# Nanobody swaps against a Paenibacillus phosphopantetheine-binding protein

Target, the phosphopantetheine-binding protein from Paenibacillus: MNRDQCKQQLLEVMRTKLNLHHIERLEEKMHLQEELRIDSVTLIQLLVYIELEMGYEVPDEDIEPSTFKTVEGLIDFIATLERNDLHQVSVQSNTEDKQ

Starting nanobody, numbered sequentially along the chain: EVQLVESGGGLVQAGDSLRLSCTASGRRYSNKNKAWFRQAPGKEREFVSVIRMKKGTTDYADSVRGRFSISADSAKNTVYLQMNSLKPEDTAVYYCAVVPFDVPDLSHVQAAVSHWGQGTQVTVSS

This is the structural model for those sequences.
């Protein structure tokens, strides 16, 4: 997924799943907490939705929200993640009932 | 898509023990951390305990530490909460949860929940 697609998916999650309707667009230089008003609790929830809605595997290690400063930093983090299609057998295959 | 089903709740007397179970449908989240929360009438849901499935470590809210014990049987896709020395203040609906990653601050664990069970009632009479 390219960076522009990642921004658009993040924006959609922020607006539709986290109800952050004050956010109308994302620029990579924007600060998550100071400019976008995404507090630590909301940022943790965003990471949950990055896994659930955007199809990434967030590592199960300790996640400290304060390490994410900007939209750029968050996109860089997402670029390091594995895709969920490594979880299980066969989501890409056309065999649906054998799972 | 995953469903968490809690069982084992009931009415007991103060000082009694009770064991809750939480069984997950399917194996997709078998290695993800699991937690118990509870919600008393008129109160906010609060953290009770977490088990880190890969690491095997556990943690507890201060109010239950030493009385409650979380464990898992991965072959059965089931997590347990052993509750000893129950008090009337333990009365609540108890919820099982999937927590896909750790957060260092236990007050933030609820924000990291991806899936909730429907809950099981525990009532402790004096």
């Amino acid at each position: 997924m390219n960076r522009d697609q990642c921004k658009q998916q993040l924006l959609e999650v922020m607006r539709t799943k986290l109800n952050l309707h004050h956010i109308e667009r994302l620029e990579e230089k924007m600060h998550l907490q100071e400019e976008l008003r995404i507090d630590s609790v909301t940022l943790i929830q965003l990471l949950v939705y990055i896994e659930l809605e955007m199809g990434y595997e967030v590592p199960d290690e300790d996640i400290e929200p304060s390490t994410f400063k900007t939209v750029e930093g968050l996109i860089d983090f997402i670029a390091t993640l594995e895709r969920n299609d490594l979880h299980q057998v066969s989501v890409q295959s056309n065999t649906e009932d054998k799972q | 898509e995953v469903q968490l089903v809690e069982s084992g709740g009931g009415l007991v007397q103060a000082g009694d023990s009770l064991r809750l179970s939480c069984t997950a449908s399917g194996r997709r989240y078998s290695n993800k951390n699991k937690a118990w929360f509870r919600q008393a009438p008129g109160k906010e849901r609060e953290f009770v305990s977490v088990i880190r499935m890969k690491k095997g470590t556990t943690d507890y809210a201060d109010s239950v530490r030493g009385r409650f014990s979380i464990s898992a049987d991965s072959a059965k896709n089931t997590v347990y909460l052993q509750m000893n020395s129950l008090k009337p203040e333990d009365t609540a609906v108890y919820y099982c949860a999937v927590v896909p990653f750790d957060v260092p601050d236990l007050s933030h664990v609820q924000a990291a929940v991806s899936h909730w069970g429907q809950g099981t009632q525990v009532t402790v009479s004096s």

All structures and binding outcomes below were computed predictions rather than measurements.

## CDR3 and the neighbouring loops

Trial 1. p.Asp102Ser, p.Pro104Tyr and p.Ala111Tyr in the binder's CDR3 left predicted binding flat versus the parent sequence (the best design so far), which was retained. Ser102 removed a negative charge beside target Asp62 and hydrogen-bonded to target Asp60, but binder Lys54 lost its salt bridge to Asp60. Gains and losses may have cancelled.

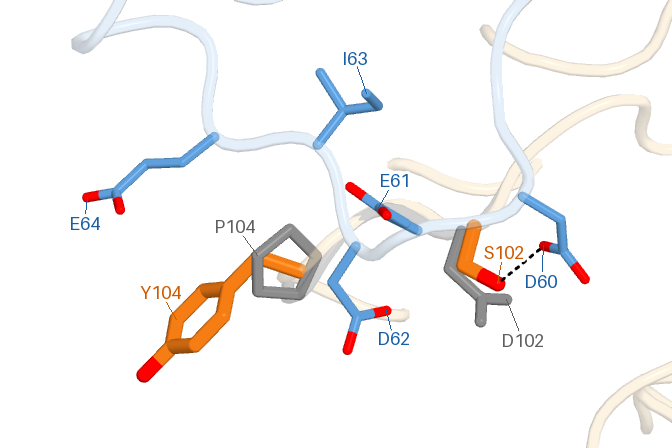
Swaps p.Asp102Ser and p.Pro104Tyr near target Asp60 through Glu64, with old side chains gray, new ones orange and target residues blue. Here and below, any dashes link polar atoms that lie close in one sampled model; the text counts only contacts that most of the models share.

Trial 2. Against the parent sequence, p.Pro100Leu, p.Asp102Phe and p.His108Gln in CDR3 were predicted to bind better, and all were carried forward. Leu100 nestled against target Val48, Glu51 and Leu52, whereas proline had only grazed the surface. Phe102 kept the backbone hydrogen bond to target Ile63 without repelling Asp62, and Gln108 preserved contact with target Ile44. Binder Arg52 now formed salt bridges to target Asp60 and Asp62, and binder Asn33 bonded to Asp60 as Lys54 let go. Nonpolar packing and charge pairing probably both helped.

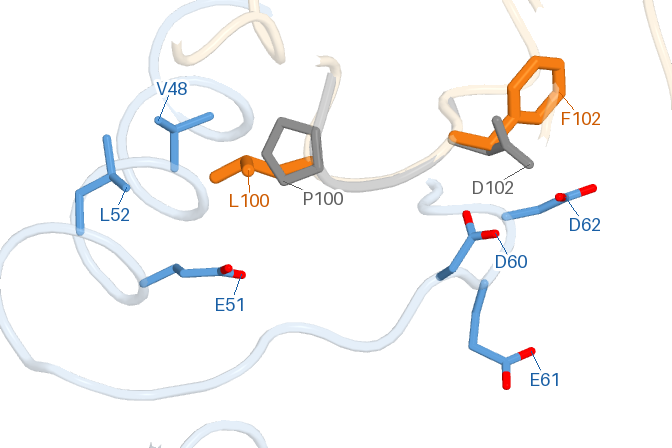
Swaps p.Asp102Phe and p.Pro100Leu with target Val48, Glu51, Leu52 and Asp62.

Trial 3. Introduced together, p.Arg28Leu in CDR1 and p.Phe101Leu and p.Ser114Trp in CDR3 were a large setback for predicted binding. Binder Phe101 had spanned target Ile44, Leu47, Val48, Val58 and Ile63; leucine held only Leu47 and Val58, and binder Phe102 lost its backbone bond to Ile63. New contacts from Leu28 to target Leu86 and Trp114 to target Val48 apparently could not offset an underfilled hydrophobic patch.

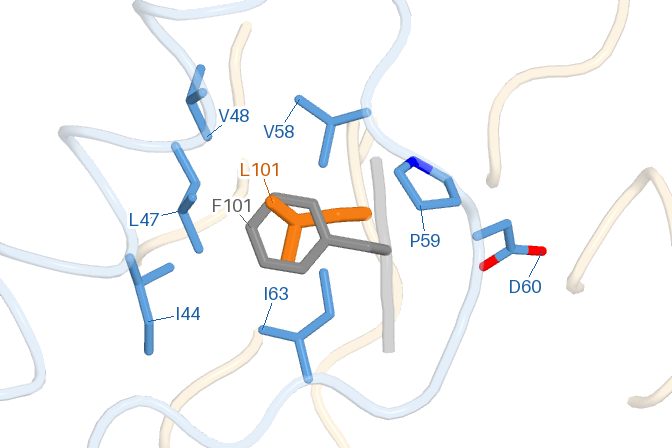
Swap p.Phe101Leu among target Ile44, Leu47, Val48, Val58 and Ile63.

Trial 4. p.Arg52Asn in the binder's CDR2 brought predicted binding down versus the parent sequence. The short, neutral asparagine gave up the salt bridges to target Asp60 and Asp62, and binder Asn33 lost its hydrogen bond. Binder Lys54 paired with Asp60 again, but seemed an inadequate substitute for arginine.

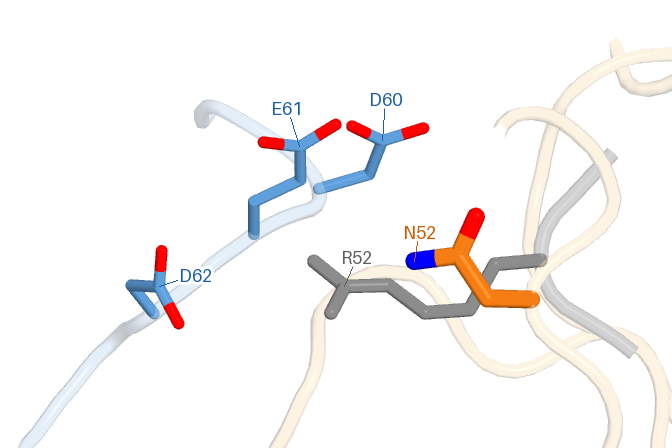
Swap p.Arg52Asn beside target Asp60, Glu61 and Asp62.

Trial 5. Compared with the parent sequence, p.Pro104Thr in CDR3 was predicted to be equivalent and was not kept. Threonine retained contact with target Asp62 and added a hydrogen bond to Glu64, which perhaps only replaced bonds to water.

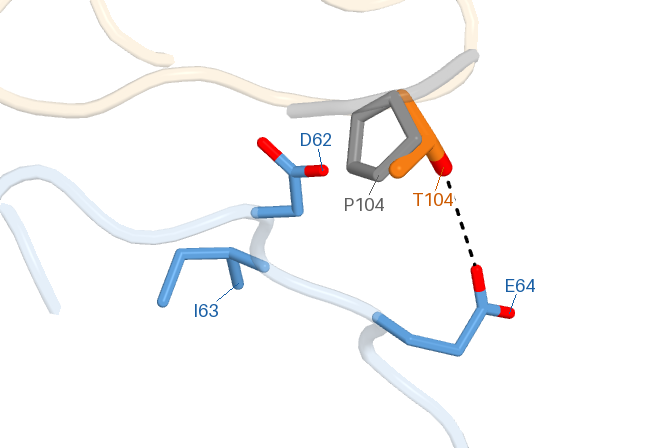
Swap p.Pro104Thr beside target Asp62, Ile63 and Glu64.

Trial 6. In this binder, p.Arg52Pro, p.Phe102His and p.Ser114Asn were a large setback for modelled binding. Pro52 could not form arginine's salt bridges, His102 traded the backbone bond with target Ile63 for a hydrogen bond to Asp62, and Asn114 only brushed target Leu52. Binder Lys32 also lost its bridge to target Glu51, so the damage probably had several sources.

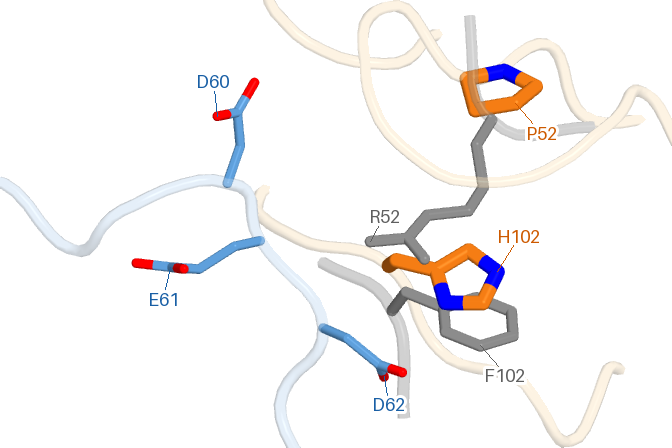
Swaps p.Phe102His and p.Arg52Pro near target Asp60, Glu61 and Asp62.

## The target's hydrophobic patch and acidic loop

Trial 7. With p.Lys55Gln in CDR2 and p.Phe101Met in CDR3, predicted binding went down versus the parent sequence. Binder position 55 hardly engaged the target either way. Met101 lost the ring's contacts with target Ile44 and Val58, and binder Phe102 lost its backbone bond to target Ile63. A flexible chain may have braced the loop less well.

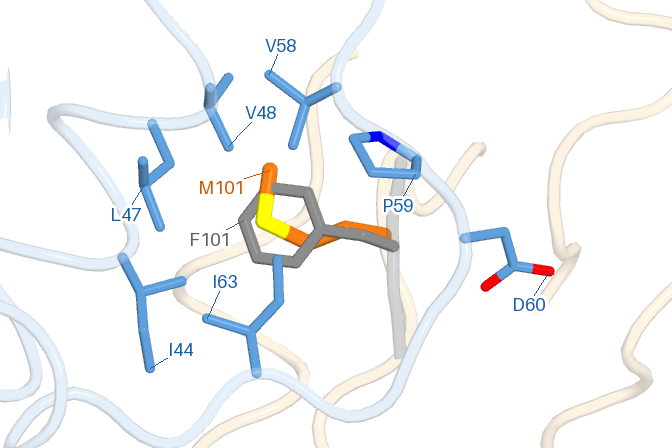
Swap p.Phe101Met among target Ile44, Leu47, Val48, Val58 and Ile63.

Trial 8. Against the parent sequence, p.Phe101Trp with p.Gln108Ile was predicted to bind far worse. Trp101 kept most of the patch but lost target Ile44, while Ile108 added target Val41. These modest changes did not explain so large a drop, although the bulkier ring may have fitted poorly.

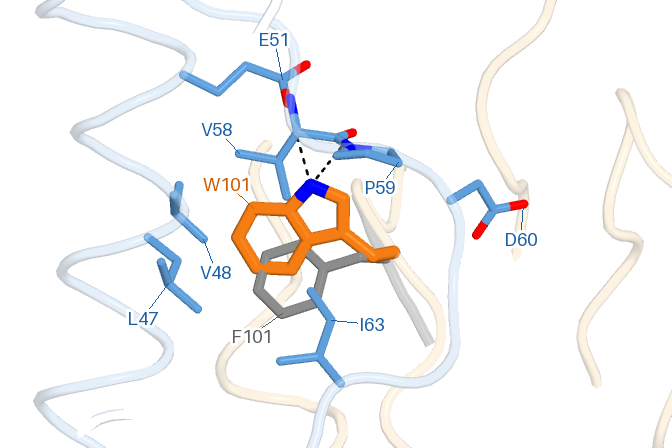
Swap p.Phe101Trp among target Leu47, Val48, Val58 and Ile63.

Trial 9. Introduced into CDR3, p.Leu100Ala and p.Phe102Asp were a setback for predicted binding. Alanine gave up leucine's packing against target Val48, Glu51 and Leu52. Asp102 put a negative charge back beside target Asp62, and binder Arg52 and Asn33 lost their bonds to this acidic loop, although Lys54 returned to it. Either swap could have contributed.

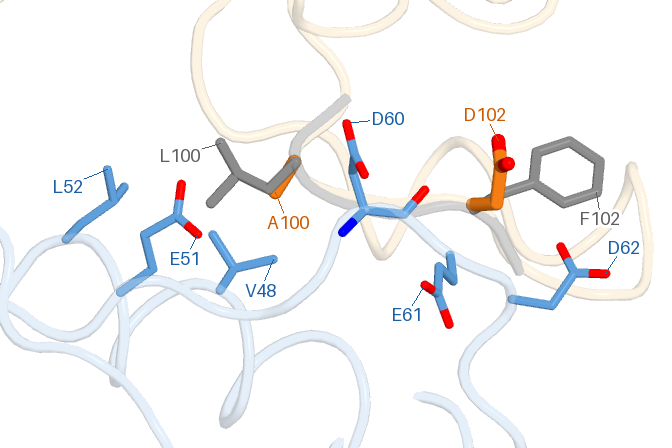
Swaps p.Phe102Asp and p.Leu100Ala with target Val48, Glu51, Leu52 and Asp62.

Trial 10. p.Lys55Asn and p.Phe101Tyr on the binder lowered predicted binding versus the parent sequence. Position 55 still had no lasting contact. Tyr101 hydrogen-bonded to the backbone of target Ile44 but lost Val48, and binder Leu100 slipped off target Leu52. A hydroxyl may have been costly in such nonpolar surroundings, even with a partner.

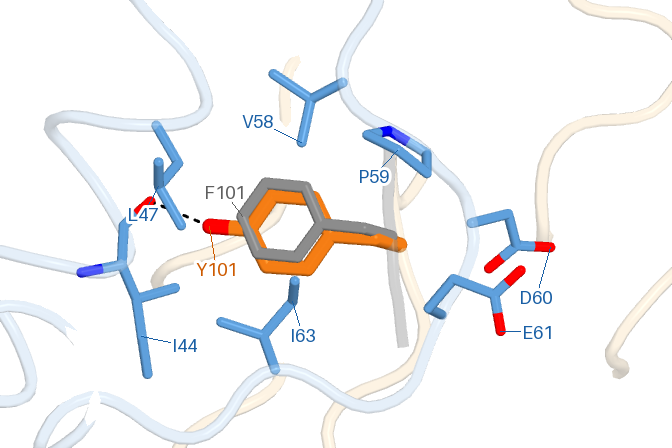
Swap p.Phe101Tyr among target Ile44, Leu47, Val58 and Ile63.

Trial 11. Relative to the parent sequence, p.Arg28His, p.Asn33Arg and p.Phe102Ile were computed to bind far worse. In CDR1, His28 lost a faint contact, while Arg33 replaced a hydrogen bond with salt bridges to target Asp60 and Asp62. Ile102, however, only skimmed target Asp62 and Ile63 and lacked the backbone bond. Its branching near the backbone may have disturbed that pairing.

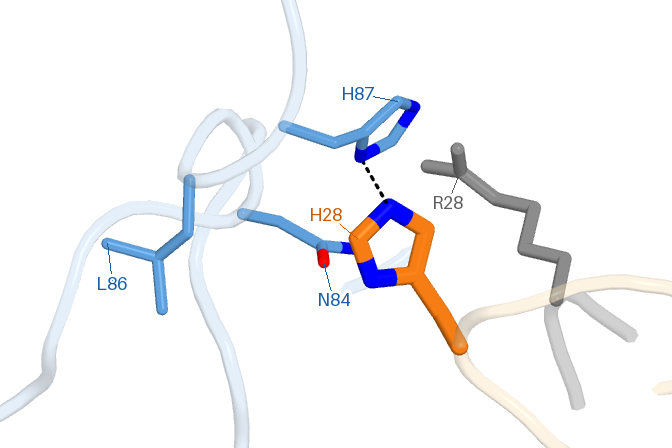
Swap p.Arg28His near target Asn84, Leu86 and His87.

Trial 12. Placed in this binder, p.Asn33Pro and p.Phe102Asp set predicted binding back. Pro33 rested against target Asp60 but could not donate asparagine's hydrogen bond. Asp102 again sat near target Asp62, and binder Arg52 again lost its salt bridges. New bridges from binder Lys54 and Lys55 to the acidic loop apparently did not compensate.

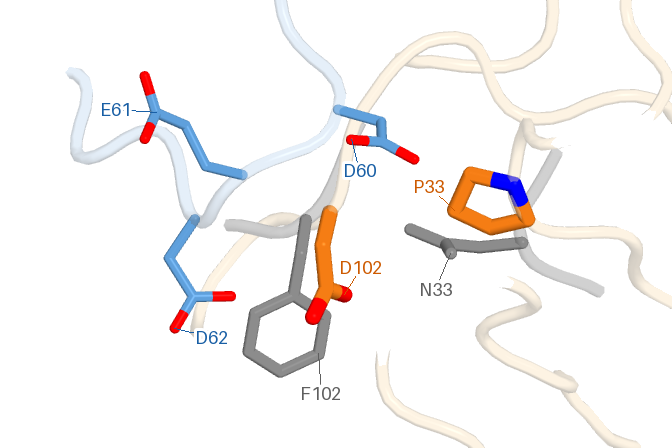
Swaps p.Phe102Asp and p.Asn33Pro beside target Asp60, Glu61 and Asp62.

Trial 13. With p.Arg28Leu in CDR1 and p.Ala111Leu and p.Val113Ile in CDR3, predicted binding fell below that of the parent sequence. Leu28 settled against target Asp85 and Leu86, Leu111 reached beyond target Ile44 to Val41 and Gln45, and Ile113 lost a marginal contact with target Val48. The contacts mostly grew, leaving the decline unexplained.

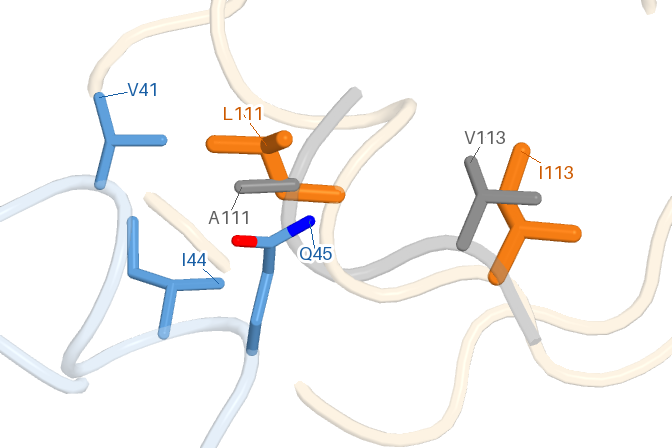
Swaps p.Ala111Leu and p.Val113Ile with target Val41, Ile44 and Gln45.

Trial 14. Against the parent sequence, p.Phe101Lys, p.Gln108Met and p.Ala112Trp in CDR3 were predicted to bind far worse. Lys101 bonded to the target backbone at Asp60 and Ile63 but abandoned most of the hydrophobic patch. Trp112 lay against target Ile44, Leu47 and Pro65, while Met108 loosened from Ile44. The binder shifted on the target and lost its Phe102 backbone bond, plausibly because of both the new charge and the added bulk.

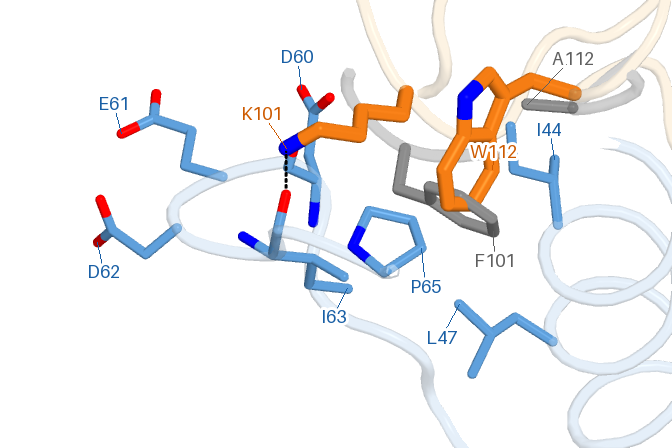
Swaps p.Phe101Lys and p.Ala112Trp with target Ile44, Leu47, Asp60, Ile63 and Pro65.

## CDR1 and the target's glutamates

Trial 15. Introduced into CDR1, p.Lys32Tyr was neutral for predicted binding and was not kept. Lysine's salt bridges to target Glu51 and Glu57 gave way to hydrogen bonds with Glu51 and Asn84 and packing against Leu86, apparently an even exchange.

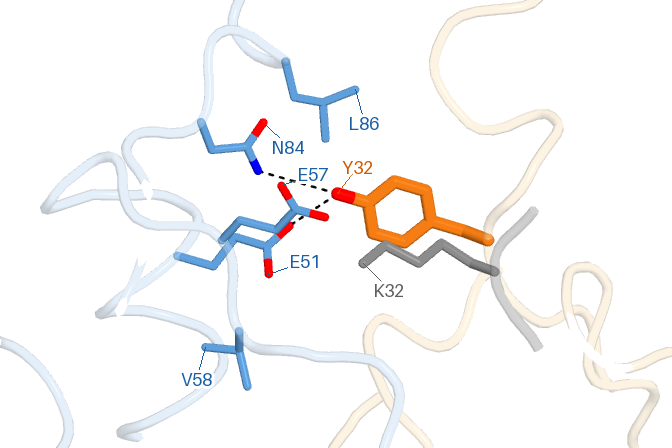
Swap p.Lys32Tyr near target Glu51, Glu57, Asn84 and Leu86.

Trial 16. p.Lys32Arg on the binder raised predicted binding versus the parent sequence and was carried forward. Arginine kept the bridges to target Glu51 and Glu57 and added a hydrogen bond to the backbone of Val58, probably because its broad guanidinium group could serve more partners. Binder Phe102 gained a backbone bond to target Glu61, although binder Leu100 lost target Leu52.

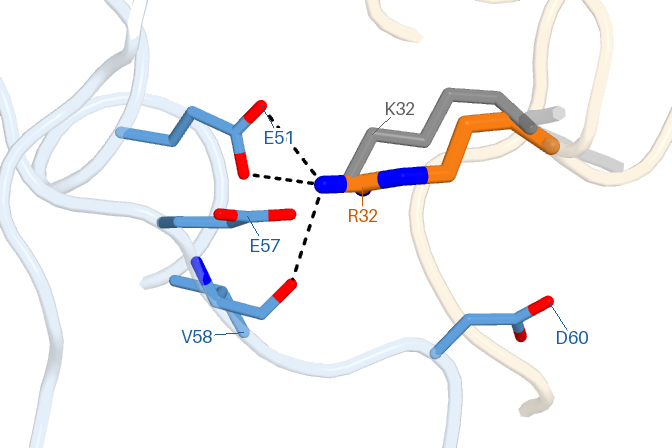
Swap p.Lys32Arg near target Glu51, Glu57, Val58 and Asp60.

## Along the CDR3 loop

Trial 17. Compared with the parent sequence, p.Val109Leu with p.Gln110Glu was predicted to bind better, and both were kept. Neither position held a lasting target contact before or after, so direct contacts did not explain the gain. Binder Pro104 gained packing against target Asp62, and binder Ala111 against target Val41, possibly through an adjustment of the loop.

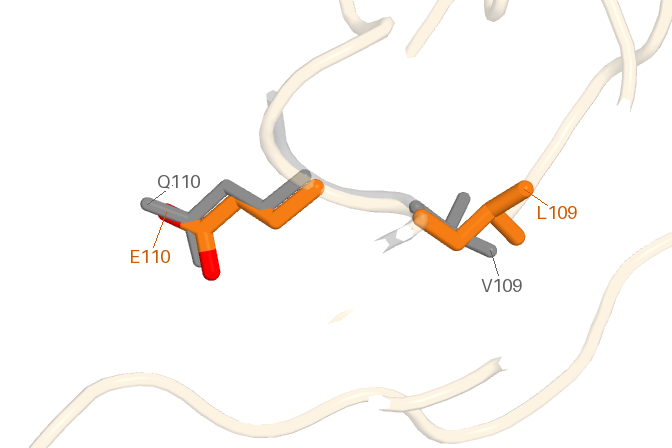
Swaps p.Val109Leu and p.Gln110Glu, with no target residue near enough to draw.

Trial 18. Introduced alone, p.Leu100Ala was a setback for predicted binding. Alanine scarcely reached target Val48 and Glu51, where leucine had sat snugly, and binder Phe102 lost its packing against target Asp62. This suggested that leucine's reach mattered in its own right.

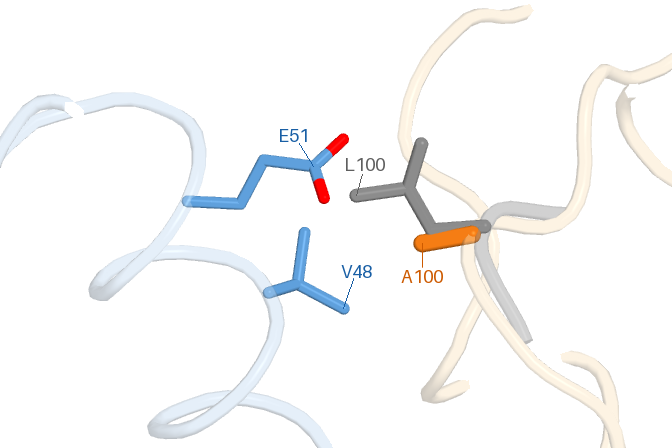
Swap p.Leu100Ala beside target Val48 and Glu51.

## The whole interface

The best design came from trial 17 and carried p.Lys32Arg, p.Pro100Leu, p.Asp102Phe, p.His108Gln, p.Val109Leu and p.Gln110Glu. It was predicted to bind far better than the starting nanobody, with a confidently modelled interface.

Final sequence: EVQLVESGGGLVQAGDSLRLSCTASGRRYSNRNKAWFRQAPGKEREFVSVIRMKKGTTDYADSVRGRFSISADSAKNTVYLQMNSLKPEDTAVYYCAVVLFFVPDLSQLEAAVSHWGQGTQVTVSS

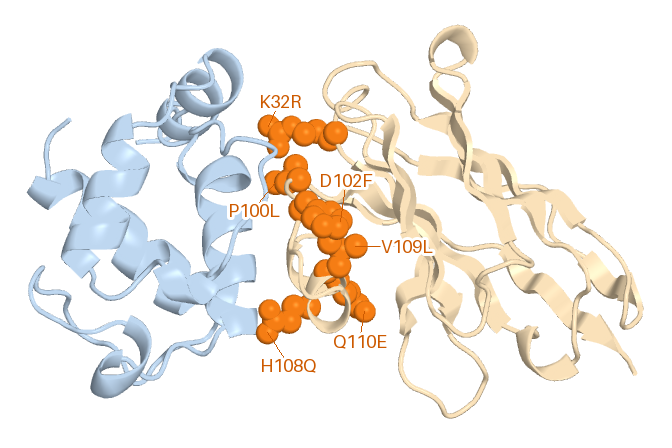
The final complex, with the target pale blue, the binder pale orange and side chains that differ from the start as orange spheres.

The predictions favored a hydrophobic CDR3 centre: binder Phe101 across target Ile44, Leu47, Val48, Val58 and Ile63, with binder Leu100 against target Val48 and Glu51. Every design replacing Phe101 fared worse, though each carried other swaps too. At binder position 102, they favored phenylalanine, uncharged beside target Asp62 and paired through its backbone with target Glu61 and Ile63.

Around that centre, they favored arginines facing the target's acids: binder Arg32 at Glu51 and Glu57, and binder Arg52 at Asp62, each supported by a single-swap trial. The changes they argued against were shrinking Leu100, removing Arg52, returning an acid to position 102 and breaking its backbone bond to target Ile63. Extra contacts elsewhere did not make up for those losses.